# Reading an antibody interface on a phosphopantetheinyl transferase

The target is a 4'-phosphopantetheinyl transferase superfamily protein from Lactobacillaceae, a family that attaches the phosphopantetheine arm to carrier proteins. The structures and outcomes here are all computed; they are likely but untested, and no measurement stands behind them.

Target sequence: MIIGIGTDIQEIKRIENILIKYDQLVIGEIYSREEWTSIFNSKTPYLKATILFSMKESVTKAMGTGFRGFKFSDIVVEFGDKINIKILPNNLYEYKHANFHCTFSYSESLVYTTVILERKHA

The starting binder is an antibody Fv, heavy chain then light chain: VH: EVQLVESGGGVVQPGGSLRLSCAASGFNISISLMHWVRQAPGKGLEWVSVIFGGGDYTYYADSVKGRFSISRDDSKNSLYLQMNSLRTEDTALYYCAKNNFLGYISSGDNPSQIDVWGQGTTVTVSS VL: QSVLTQPPSASGTPGQRVTISCSGSSSITDDSAVNWYQQLPGTAPKLLIYSDNKRPSGVPDRFSGSKSGTSASLAISGLQSEDEADYYCAAGTEDGKYVFGGGTKLTVL

Residues marked HC or LC belong to the binder, and unmarked ones to the target. Numbering runs sequentially along each chain, not by an antibody scheme.

The site poses a mixed problem. W36 and F40 offer a greasy, aromatic surface, with L19, P45 and Y46 nearby. Around it lie charged and polar groups: R33, K43, K48, Q24 and S42. A binder must bury the first group and satisfy the second. In the starting model, HC F52, L102 and P111 cover the greasy part, HC Y59 hydrogen-bonds to R33 and T37, and LC D31 and D52 face the lysines.

## The light-chain edge at K43

The first design combines HC N100S/G108P with LC D31N/S32D. LC D31 hydrogen-bonds to S42 and K43 and forms a salt bridge with K48. LC S32 lies near N41 and K43, HC N100 only grazes F40, and HC G108 has no lasting contact. Beneficial, detrimental or neutral?

Detrimental, by prediction. The model finds no reliable placement for the variant, so new contacts cannot be read. Asparagine has no charge to offer K48, which may contribute, but four swaps came together. The starting design stays the best.

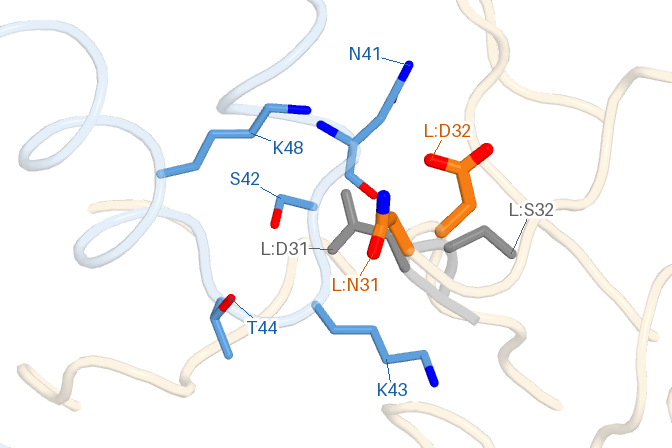
LC D31N and S32D near target residues N41, S42, K43, T44 and K48, with the old side chains gray, the new ones orange and the target blue. Each close-up shows one of several predicted models, with close polar atoms joined by dashes; the text goes by what most predictions agree on, which may be fewer bonds.

## The W36 and F40 surface

Now take HC G53P/Y59R/P111E with LC T93S. HC G53 and LC T93 make backbone hydrogen bonds to W36 and N41. HC Y59 bonds to R33 and T37, and HC P111 packs against F40 and P45. Would these swaps disrupt binding to the target?

Yes, binding is predicted to be disrupted, again without a trustworthy pose. A likely factor is charge: HC R59 brings a positive group to a spot beside R33. The swaps were not separated, and none is kept.

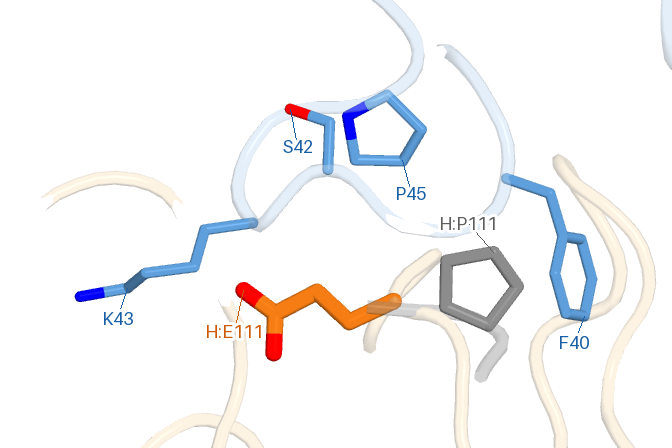
HC P111E, laid onto the earlier design's pose, near target residues F40, S42, K43 and P45.

The next design has HC F52V/P111T and LC S32K. HC F52 lies on W36, T37 and F40, HC P111 covers F40 and P45, and LC S32 sits near N41 and K43. Does it gain or lose affinity against the best design so far?

It is predicted to lose affinity, and its binding mode is left unresolved. Valine is smaller than phenylalanine and lacks its ring, so it probably covers W36 and F40 less well. LC K32 could also repel K43, and the shared result cannot divide the blame. The starting design remains in place.

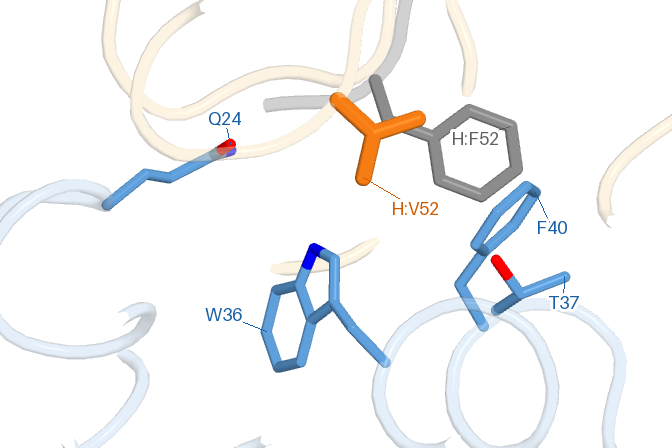
HC F52V near target residues Q24, W36, T37 and F40.

## The rim from Q24 to S42

Consider HC L33I/G54T/N110M. HC L33 packs on F40, the backbone of HC G54 hydrogen-bonds to Q24, and the side chain of HC N110 bonds to the backbone of S42. Would you expect these swaps to help the binder engage the target?

No; engagement is predicted to be about the same. HC I33 still packs on F40, as expected from a side chain of similar size and greasiness. Both hydrogen bonds disappear: HC T54 is merely near D23, and HC M110 near P45. HC P111 gains contact with K43, which may offset part of the loss. The swaps are not carried forward.

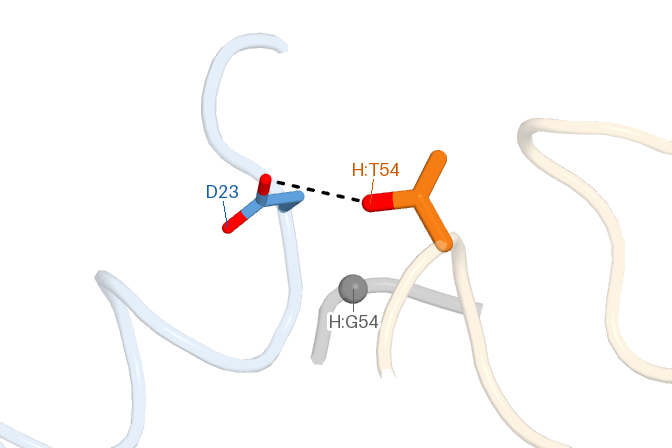
HC G54T near target residue D23, with the old binder laid onto the new pose.

HC L33D/G53A/N99S returns to this area. HC L33 and N99 both pack on F40, while the backbone of HC G53 bonds to W36. Weaker or stronger?

Weaker, the model predicts, and it offers no dependable arrangement to inspect. Aspartate at HC 33 would put a charge against the ring of F40, a plausible cost, though the other two swaps may share in it. The best design so far is unchanged.

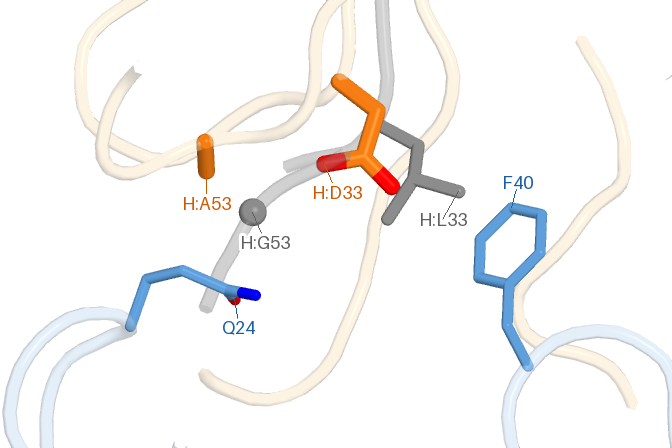
HC G53A and L33D near target residues Q24 and F40.

Next comes HC G54S/N110E with LC D31N/G92D. The old residues supply the backbone bond to Q24, the side-chain bond to the backbone of S42, and the LC D31 contacts with S42, K43 and K48. LC G92 just brushes N41. What is the consequence for binding?

Decline, as predicted. The new contacts remain undefined. LC D31N again removes a negative charge facing lysines, which is a reasonable suspect but not an isolated one. All four swaps are dropped.

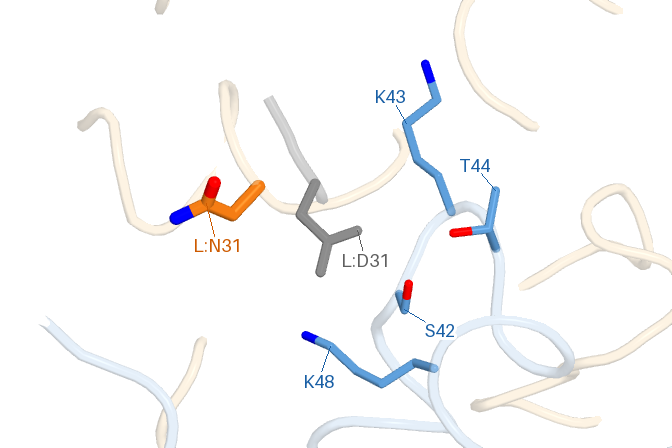
LC D31N, laid onto the earlier design's pose, near target residues S42, K43, T44 and K48.

## Heavy-chain cover over F40

HC F52L/N100Y joins LC G96A. HC F52 packs on W36, T37 and F40; HC N100 and LC G96 make only slight contact, with F40 and T37 respectively. Beneficial, detrimental or neutral?

Detrimental, in the model's prediction, with no pose firm enough to interpret. Leucine is greasy but not aromatic, so it may be a poorer partner for the W36 and F40 rings. The HC N100Y and LC G96A swaps leave that unproven. The starting design still leads.

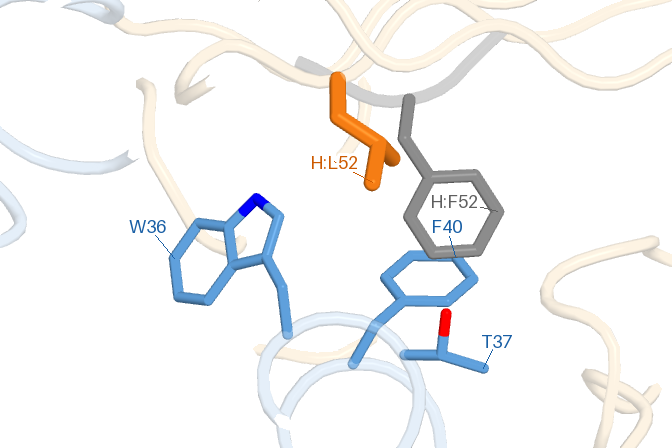
HC F52L near target residues W36, T37 and F40.

HC S112L is paired with LC D30E. HC S112 packs on F40, and LC D30 lies close to K43 without firm contact. Would this pair disrupt binding?

No, it is predicted to enhance binding. HC L112 has no steady target contact, and HC L102 no longer packs on W36. On the other side, the backbone of LC E30 now hydrogen-bonds to K43. That bond may help, but the contacts do not fully explain the gain. Both swaps are kept, and this becomes the best design so far.

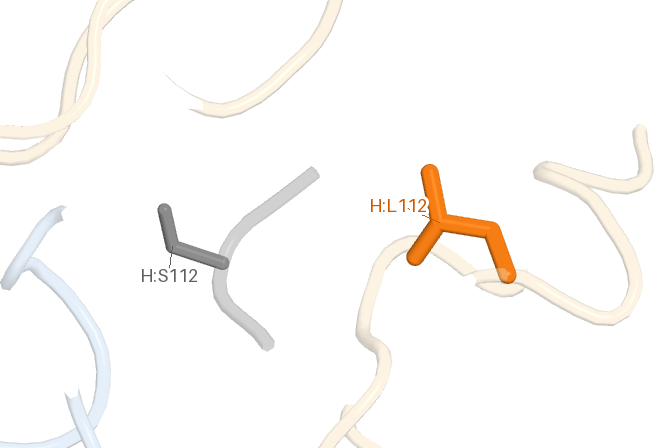
HC S112L, with the old binder laid onto the new pose and no target residue close enough to be drawn.

## The helix stretch from Q24 to G28

On that background come HC L33A/G55L and LC S32N. HC L33 packs on F40, HC G55 has no steady contact, and LC S32 lies near N41 and K43. Does affinity rise or fall?

The design is predicted to gain affinity. The binder shifts on the target, and HC L55 now packs on I27, G28 and W36, where glycine had no side chain to offer. This new greasy contact is a likely contributor. HC A33 still packs on F40, HC I31 reaches Y22, HC F52 touches T37, and the backbone of HC G103 bonds to Y46. All three swaps carry forward.

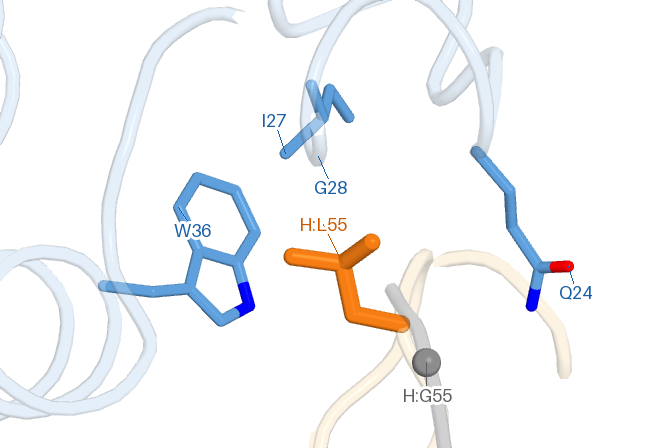
HC G55L near target residues Q24, I27, G28 and W36, with the old binder laid onto the new pose.

HC I31W/S107I follows. HC I31 packs on Y22, and HC S107 is loosely placed near E16. Should this help the binder engage the target?

No, engagement is predicted to be practically unaffected. HC W31 leaves Y22 and only skirts Q24. HC I107 packs on E16, but a greasy side chain has little to offer a charged one. HC L55 gains L25 while HC F52 loses T37, so the contacts roughly balance. Neither swap is kept.

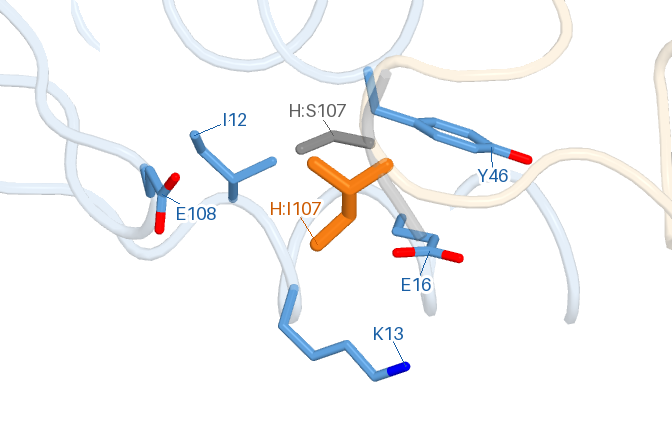
HC S107I near target residues I12, K13, E16, Y46 and E108.

HC L55M/Y59S is joined by LC G92D. HC L55 packs on I27, G28 and W36, HC Y59 bonds to R33 and T37, and LC G92 is near N41. Weaker or stronger?

Much weaker, by prediction, with the bound arrangement no longer clear. Serine is far smaller than tyrosine and probably cannot cover R33 in the same way. How much the other swaps add is unknown. The best design so far keeps HC L55 and Y59.

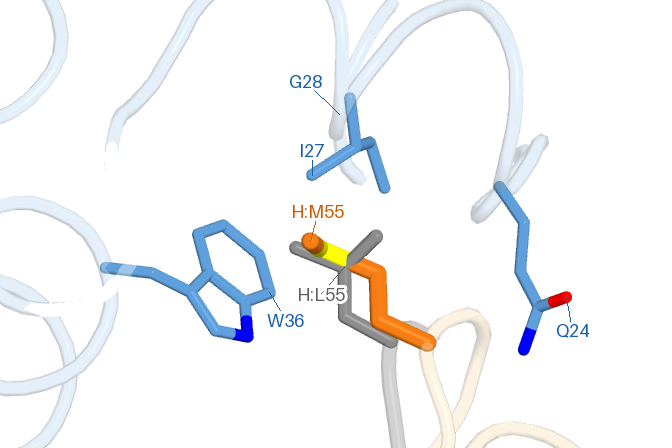
HC L55M, laid onto the earlier design's pose, near target residues Q24, I27, G28 and W36.

## The outer side near K13 and Y22

Four heavy-chain swaps arrive together: HC I31K/G53A/Y104K/S106D. HC I31 packs on Y22; HC G53 is near Y22 and W36, HC Y104 near Y46, and HC S106 near E16 and Y46, all loosely. Describe the consequence.

Improvement, as predicted. The backbone of HC A53 now bonds to W36, HC K31 stays loosely near I20 and Y22, and HC D106 is near K13 and E16. HC K104 has no steady contact. The HC G103 bond to Y46 and the salt bridge between LC D52 and K43 are lost, so the contacts alone do not account for the gain. All four swaps enter the best design so far.

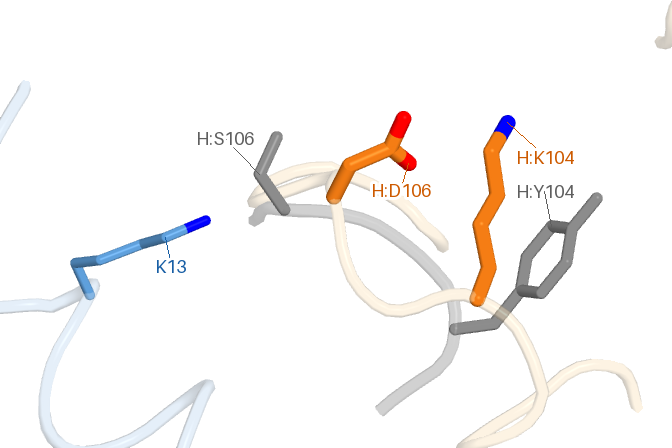
HC S106D and Y104K near target residue K13, with the old binder laid onto the new pose.

## The R33 and W36 surface

Take HC Y57Q/L102M with LC G92Q. HC Y57 packs on R33 and W36, HC L102 on L19, and LC G92 lies beside N41. Beneficial, detrimental or neutral?

Detrimental, and the predicted loss is large. The model gives no confident view of the new contacts. Glutamine lacks the aromatic ring that tyrosine lays against R33 and W36, a probable part of the cost. The three swaps are discarded together.

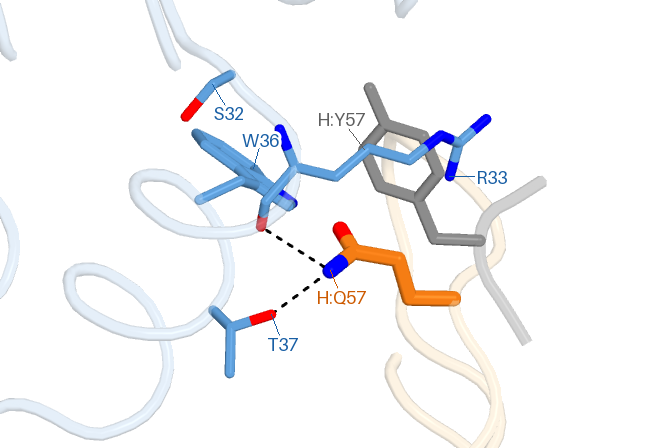
HC Y57Q near target residues S32, R33, W36 and T37.

HC L55I/Y59M/F101E touches the same surface. HC L55 packs on Q24 and G28, HC Y59 bonds to R33 and T37, and HC F101 packs on L19, W36, F40 and Y46. Is binding disrupted?

Yes, the prediction is that it is. HC I55 finds I27, R33 and W36, but HC M59 and E101 have no steady contact. HC L102 gains Y46 and LC D52 regains its salt bridge with K43, while HC Y57 loses W36 and HC T58 its backbone bond to R33. A charged glutamate suits this greasy surface poorly, which may explain part of the loss. The previous best stands.

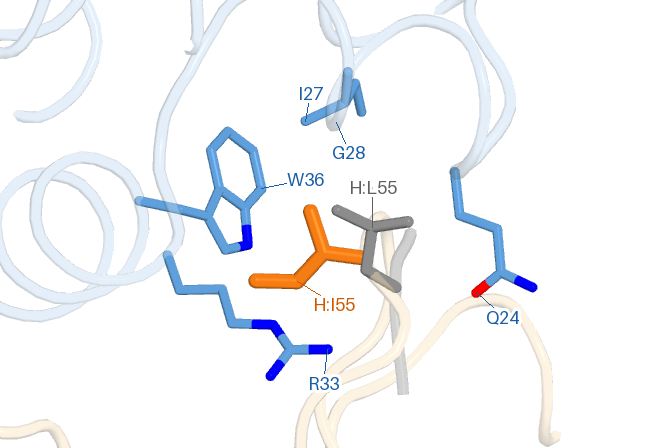
HC L55I near target residues Q24, I27, G28, R33 and W36.

HC K31W/F52H/D56H is combined with LC D52Y. HC F52 packs on W36, T37 and F40; HC K31 is near I20 and Y22, HC D56 near Q24, and LC D52 near K43. Does the variant gain or lose affinity?

It is predicted to lose affinity. HC H52 hydrogen-bonds to W36 and still packs on W36 and F40, but T37 is lost. The other three new residues make no steady contact. HC L102 gains W36 and Y46, while HC A53 loses its bond to W36 and LC S51 its contact with K43. Histidine is more polar than phenylalanine, perhaps a drawback on this greasy surface. No swap is retained.

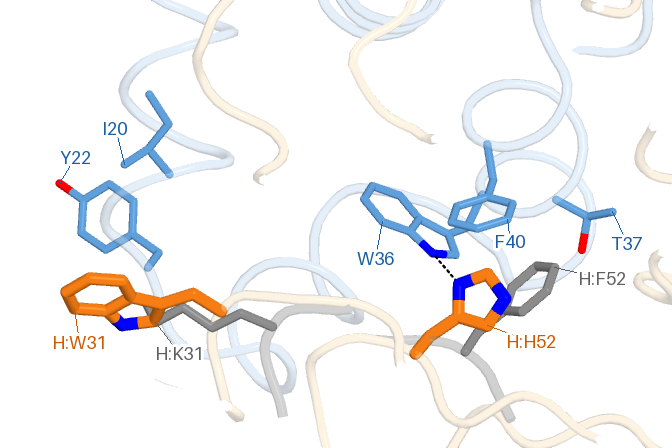
HC F52H and K31W near target residues I20, Y22, W36, T37 and F40.

## F40 and P45 beneath CDR-H3

HC N99D/L112S comes with LC T29S. HC N99 only skims F40, HC L112 packs on P45, and LC T29 has no steady contact. Would you expect this to help engagement?

Yes, it is predicted to help. HC D99 and S112 both pack on F40, HC L55 reaches L25, HC Y59 packs on T37, and HC L102 reaches P45. The backbone bonds from HC A53 to W36 and LC E30 to K43 are lost, as is HC L55's contact with G28. Wider cover of the greasy surface may outweigh those losses. LC S29 still touches nothing steadily. The three swaps are kept, returning HC 112 to its original serine.

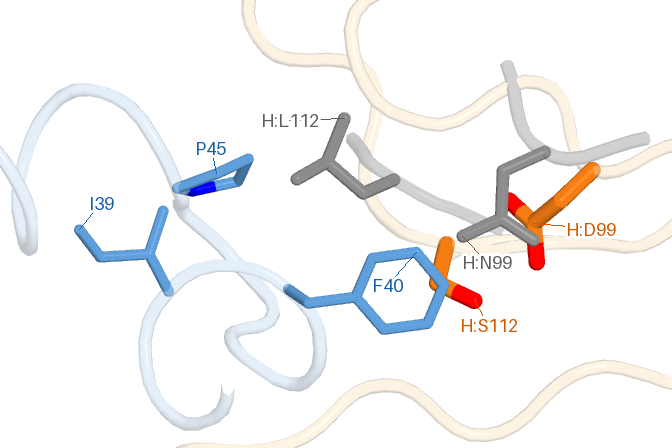
HC L112S and N99D near target residues I39, F40 and P45.

## The best design overall

This last design is the best overall, and its predicted binding is far better than that of the start. Its sequence, heavy chain then light chain: VH: EVQLVESGGGVVQPGGSLRLSCAASGFNISKSAMHWVRQAPGKGLEWVSVIFAGLDYTYYADSVKGRFSISRDDSKNSLYLQMNSLRTEDTALYYCAKDNFLGKIDSGDNPSQIDVWGQGTTVTVSS VL: QSVLTQPPSASGTPGQRVTISCSGSSSISEDNAVNWYQQLPGTAPKLLIYSDNKRPSGVPDRFSGSKSGTSASLAISGLQSEDEADYYCAAGTEDGKYVFGGGTKLTVL

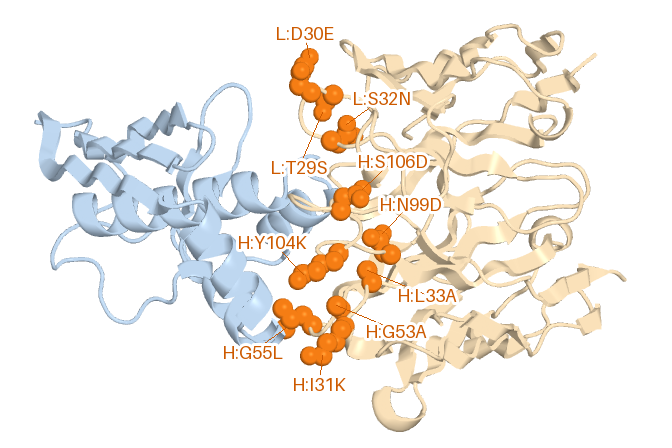
The whole final complex, with the target pale blue, the binder pale orange and the side chains that differ from the start shown as orange spheres.

## What this target wants from a binder

The predictions favor a broad greasy and aromatic surface over W36 and F40, extending to P45 and Y46. HC F52 is central: valine, leucine and histidine all appeared in losing designs. HC F101, L102 and P111 complete the cover, and polar or charged swaps at HC 101 and 111 also appeared only in losing designs. HC 33 needs a small or greasy residue facing F40; alanine and isoleucine were tolerated, while aspartate came with a loss.

Near R33, the predictions favor tyrosine at both HC 57 and HC 59. Leucine at HC 55 suits the helix stretch near Q24 and L25, and neither methionine nor isoleucine improved on it in combination. Near K43, keep LC D31 and D52, whose negative charge suits a lysine-rich edge, and avoid adding positive charge. LC K67 already sits uncomfortably close to K43, though no swap tested it. LC G92 is best left alone, since every design that changed it lost.

Some positions depend on their setting. HC G53A appeared in both a losing and a winning design, and HC 112 moved to leucine and back to serine, with a predicted gain each time. Since every design changed several residues, these lessons describe patterns, not the proven effect of any single swap.